A tyrosine on an exposed β-strand marks this site, offering a binder both a backbone to pair with and a ring to lean on. It belongs to a putative 4-hydroxybenzoyl-CoA thioesterase from Helicobacter, which a 68-residue minibinder meets with a strand and a helix. All structures and binding outcomes here are predicted, not measured.

Target sequence: MQMRIYYEDTDSGGIVYHGNYLKFCERARSALFFEKNLSPQGEDGGFVVHSLNARYHAALHLGDKIEVELELLETTKSSLTVAHRIYKIYEMQSHSTCRQEVFFMEAKLVYTQRGRAHRIPQDFLEVISWGARKTDQG

Starting binder: GFPEFEVKFNRDNPEKLEFEEYNKEQLEALIYILERHVKFLEKFGDDEKELQKFKRVLEYAKEELAKQ

Each mutant is made from, and compared with, the best design so far, called the working design. All mutations are in the binder.

Q: What does methionine in place of Phe9 do?

A: Predicted binding is reduced. Phe9, on the binder's strand, rests against target Val49, His50 and Leu52. Methionine keeps the backbone hydrogen bond to Leu52 but packs only against Val49, suggesting that a flexible chain fills this patch less well than a ring.

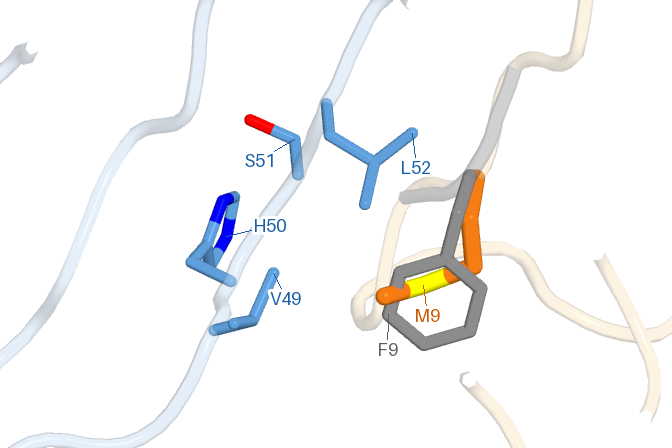
Methionine (new, orange) in place of Phe9 (old, gray), with target Val49, His50, Ser51 and Leu52 in blue. These views use one predicted model apiece and draw its polar contacts as dashes; only those that persist from model to model count as bonds in the text.

Q: And glycine in place of Phe9?

A: This mutant is predicted to bind far worse, and its placement becomes uncertain. Glycine removes the side chain and adds flexibility, probably costing both packing and strand stability.

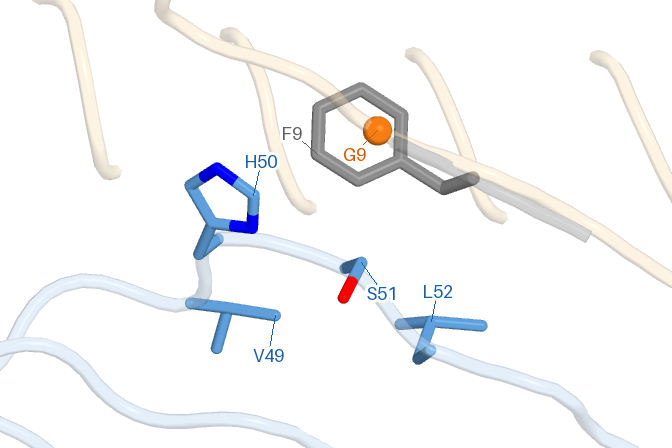
Glycine in place of Phe9, with target Val49 through Leu52.

Q: What about proline in place of Glu4, with tyrosine in place of Phe44?

A: The predicted effect is negative. In the binder's opening loop, proline loses Glu4's hydrogen bond to target His57. On the first helix, tyrosine trades packing against target Gln41, Asp44 and Gly45 for a hydrogen bond to Gln41. Either mutation could be responsible.

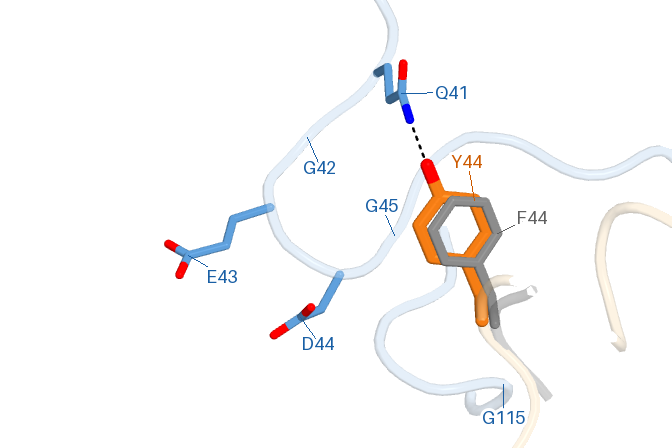
Tyrosine in place of Phe44, with target Gln41 through Gly45 and Gly115.

Q: How does leucine in place of Phe40 fare?

A: It is inferior by the score. Both side chains reach target Val48 from the binder's helix, so the contacts offer no clear explanation. The smaller leucine may cover less surface.

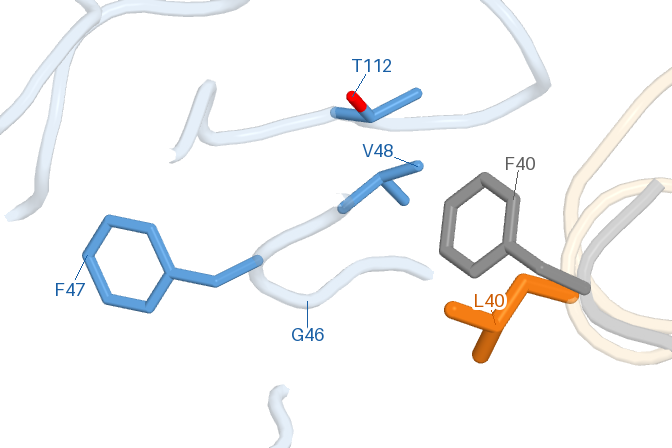
Leucine in place of Phe40, with target Gly46, Phe47, Val48 and Thr112.

Q: What follows from alanine in place of Tyr32 and asparagine in place of Ile33?

A: Predicted binding is sharply reduced, and no reliable complex emerges. Tyr32 lies against Gly19, Leu22 and Lys23 on the target's helix, while Ile33 bridges target Leu22 and Leu52. Shrinking one and making the other polar likely dismantles a hydrophobic patch.

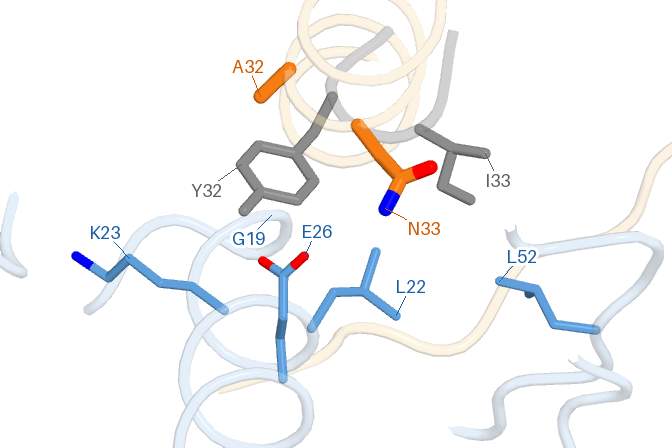
Alanine in place of Tyr32 and asparagine in place of Ile33, overlaid on the earlier pose, with target Gly19, Leu22, Lys23 and Leu52.

Q: How about leucine in place of Asp12 and glutamine in place of Tyr32?

A: The predicted effect is strongly negative, with no trustworthy placement. The mutations remove the loop aspartate that hydrogen-bonds to target His50 and the ring covering the target's helix. Both mutants lacking Tyr32 fare badly, which implicates it, though neither isolates it.

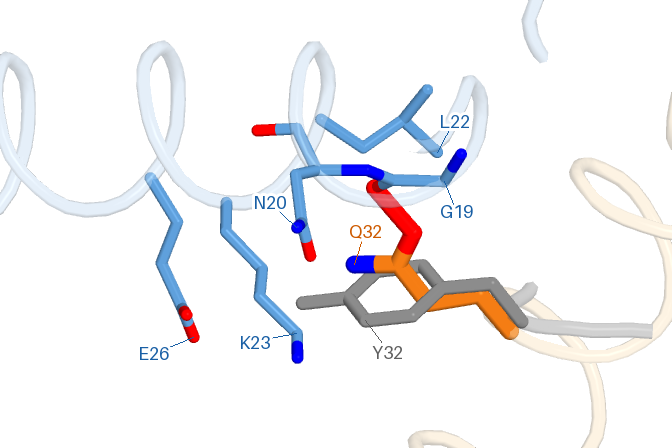
Glutamine in place of Tyr32, with target Gly19, Leu22, Lys23 and Glu26.

Q: What comes of methionine in place of Phe2 and phenylalanine in place of Glu4?

A: Predicted binding is essentially unchanged. Phe2 spreads across target His18 and Tyr56 through Ala59, whereas methionine only grazes His57. Phe4 loses the hydrogen bond to His57 but still packs there and pairs with target Tyr56's backbone, perhaps compensating. Neither mutation is kept.

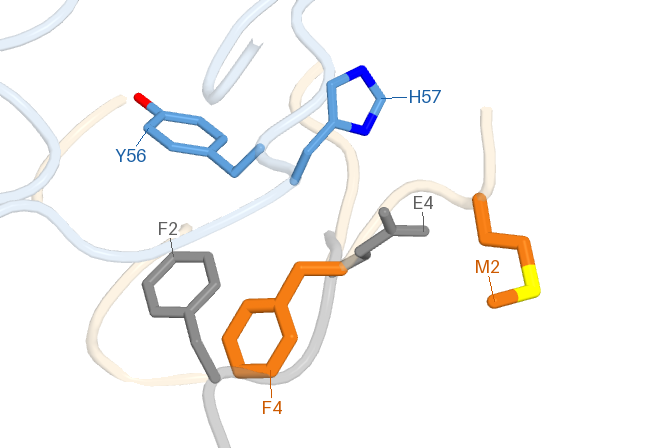
Methionine in place of Phe2 and phenylalanine in place of Glu4, with the old binder overlaid on the new pose by target Tyr56 and His57.

Q: What does glutamine in place of Phe9 do?

A: It is predicted to bind far worse, leaving no dependable model of the complex. Glutamine is about the size of methionine, which costs less, so polarity is the likely problem beside target Val49 and Leu52.

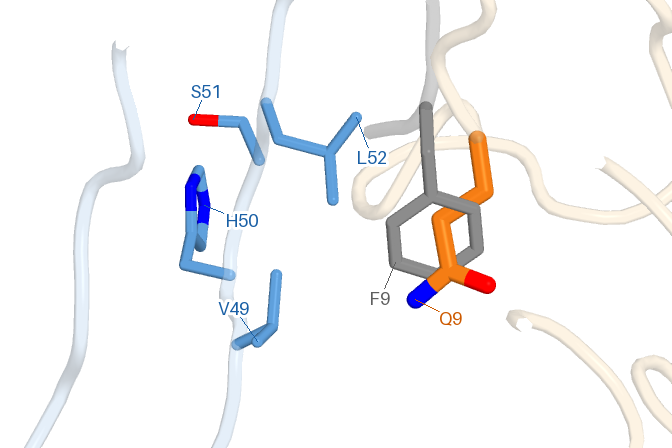
Glutamine in place of Phe9, overlaid on the earlier pose, with target Val49 through Leu52.

Q: And arginine in place of Glu4, with glutamine in place of Arg11?

A: The pair is inferior by the score. Arg4 stays against target His57 without the hydrogen bond. Gln11 keeps its loop's contacts with target His50 and adds a hydrogen bond to target Val49's backbone, but binder Phe9 slips off His50. The losses may outweigh the gain.

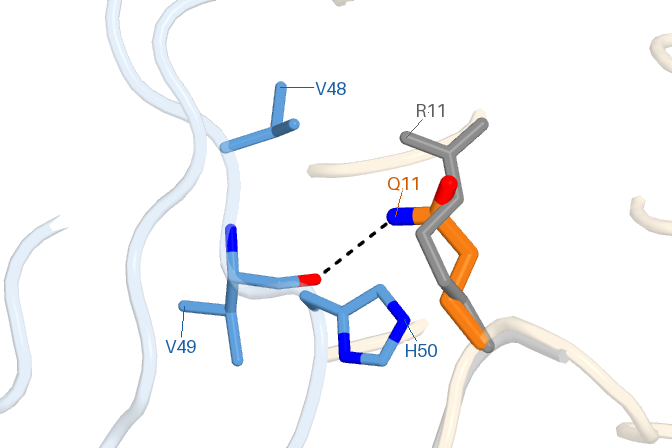
Glutamine in place of Arg11, with target Val48, Val49 and His50.

Q: What happens with glutamine in place of Phe2 and lysine in place of Glu28?

A: Predicted binding is reduced. Phe2's broad packing dwindles to a brush with target His57, which also loses its hydrogen bond to binder Glu4, although binder Glu25 gains one to target His18. Glu28 only skims His18 and lysine finds no lasting partner, so the missing ring seems the likelier cause.

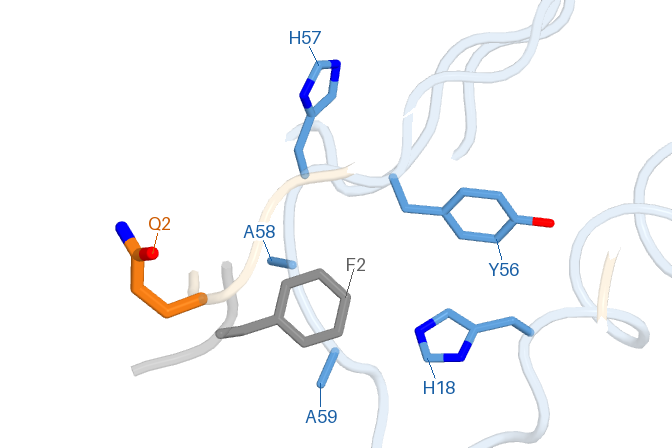
Glutamine in place of Phe2, with target His18 and Tyr56 through Ala59.

Q: How does leucine in place of Phe5 fare?

A: It is predicted to bind better and becomes the working design. Like phenylalanine, leucine touches target His18 and Tyr56 and pairs with Tyr56's backbone. Nearby, binder Glu6 swaps packing against target Arg55 for packing and a hydrogen bond with target Asn53, and binder Ala29 reaches His18. The smaller side chain may let its neighbours settle differently.

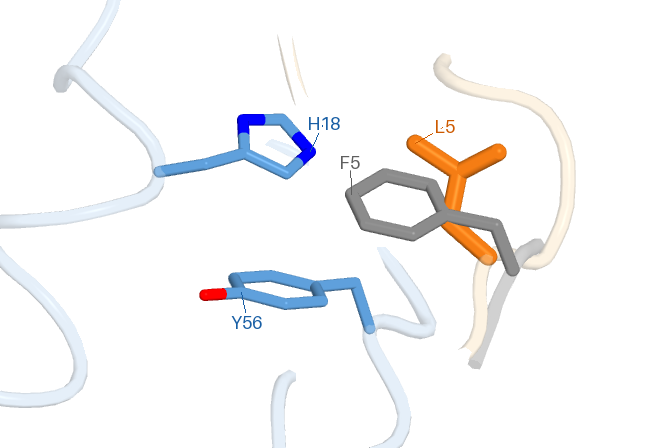
Leucine in place of Phe5, with target His18 and Tyr56.

Q: What about tyrosine in place of Leu5 and lysine in place of Phe40?

A: The predicted effect is about neutral, and neither is kept. Tyrosine preserves leucine's contacts, though binder Phe2 leaves target His18. Lysine gives up target Gly46 but still lies along Val48 and hydrogen-bonds to the backbone of target Phe47. That bond, which a leucine side chain cannot make, may offset losing the ring.

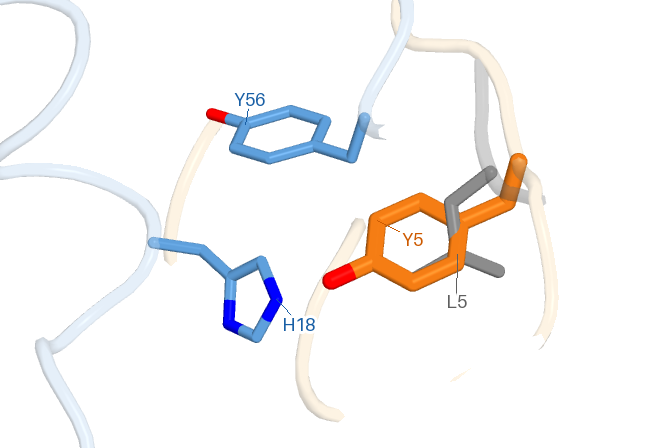
Tyrosine in place of Leu5, with target His18 and Tyr56.

Q: What follows from glutamine in place of His37 and tyrosine in place of Phe44?

A: Predicted binding is improved, and both join the working design. His37 hardly reaches target Val48 and Val49, whereas glutamine hydrogen-bonds to Val49's backbone. Tyrosine retains most of the old ring's packing and adds a hydrogen bond to target Gly42's backbone. Satisfying these backbone groups plausibly helps, even as binder Phe9 loses target Val49 and His50. Tyr44 also appears in the inferior Pro4 mutant, so it cannot be credited alone.

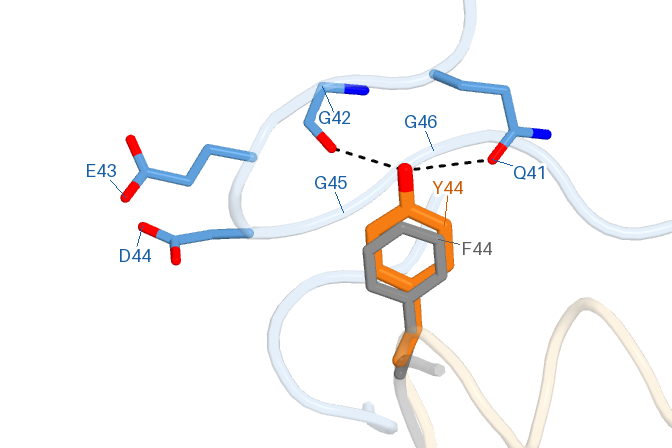
Tyrosine in place of Phe44, with target Gln41 through Gly46.

Q: How about phenylalanine in place of Leu5, with glutamine in place of Glu25?

A: Predicted binding is roughly unchanged, so the working design stands. Leu5 now touches only target Tyr56. Phenylalanine adds target His18, but binder Ala29 loses that contact, and binder Tyr44 loses target Gln41. Position 25 meets His18 with or without its charge.

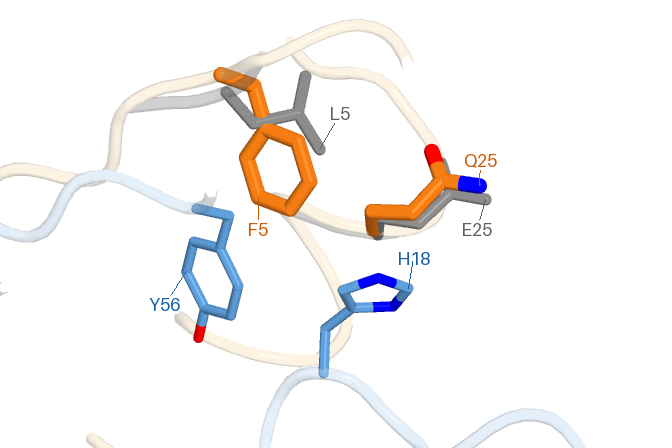
Phenylalanine in place of Leu5 and glutamine in place of Glu25, with target His18 and Tyr56.

Q: And phenylalanine in place of Leu5, with glutamine in place of Glu59?

A: This mutant is about level by the score and is not kept. Phenylalanine again gains target His18 as binder Ala29 loses it, while position 59, on the second helix, has no steady partner either way. Leucine's earlier advantage seems to depend on its surroundings.

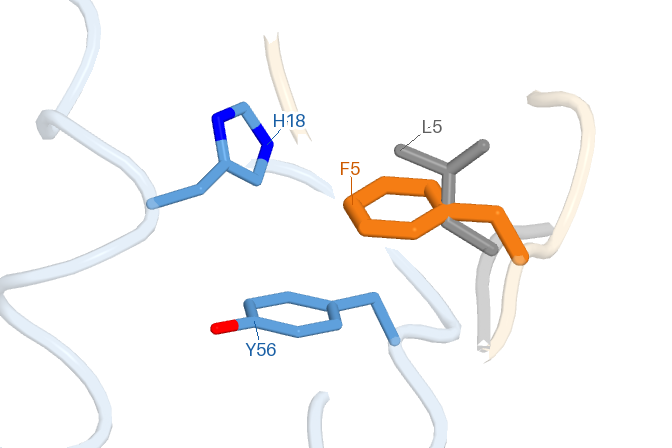
Phenylalanine in place of Leu5, with target His18 and Tyr56.

Q: What comes of aspartate in place of Ala29 and glutamate in place of Arg36?

A: The pair is predicted to bind worse. Aspartate adds hydrogen bonds to target Tyr56 and the backbone of target Gly19, but Arg36's salt bridge to target Glu26 disappears, as does binder Glu6's to target Arg55. Placing negative charge near Glu26 is a plausible cause.

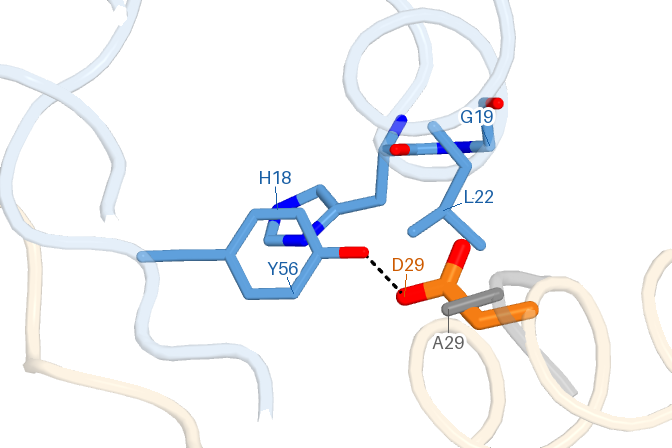
Aspartate in place of Ala29, with target His18, Gly19, Leu22 and Tyr56.

The best design overall carries Leu5, Gln37 and Tyr44. Its interface is confidently modelled, and it is predicted to bind far better than the start.

Final binder: GFPELEVKFNRDNPEKLEFEEYNKEQLEALIYILERQVKFLEKYGDDEKELQKFKRVLEYAKEELAKQ

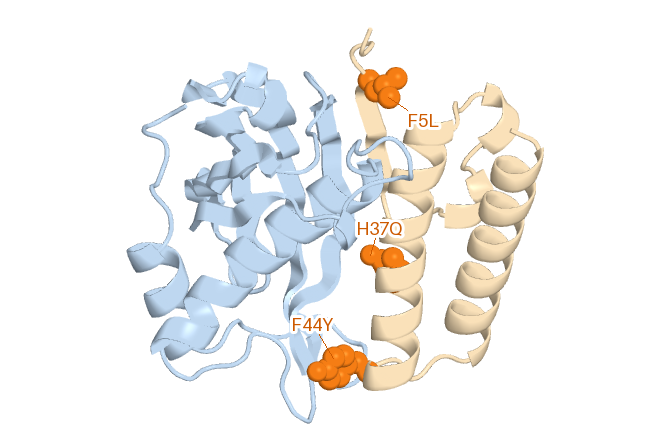
The final complex, with the target pale blue, the binder pale orange and the mutated side chains as orange spheres.

The predictions favor a binder strand paired with the target's backbone from His50 to Tyr56, anchored by phenylalanine at binder position 9. Position 5 suits leucine and can accommodate a ring, while Phe2 appears useful unless its loss is compensated. On the binder's helix, they favor bulky Tyr32 and Ile33 over target Leu22, positive Arg36 opposite target Glu26, and phenylalanine over leucine at 40. Gln37 and Tyr44 together supply hydrogen bonds to the target's backbone.

The predictions argue against glycine or glutamine at position 9, small or polar replacements at 32 and 33, and acidic residues at 29 and 36 together. Extra hydrogen bonds look most useful when the main packing and salt bridges survive.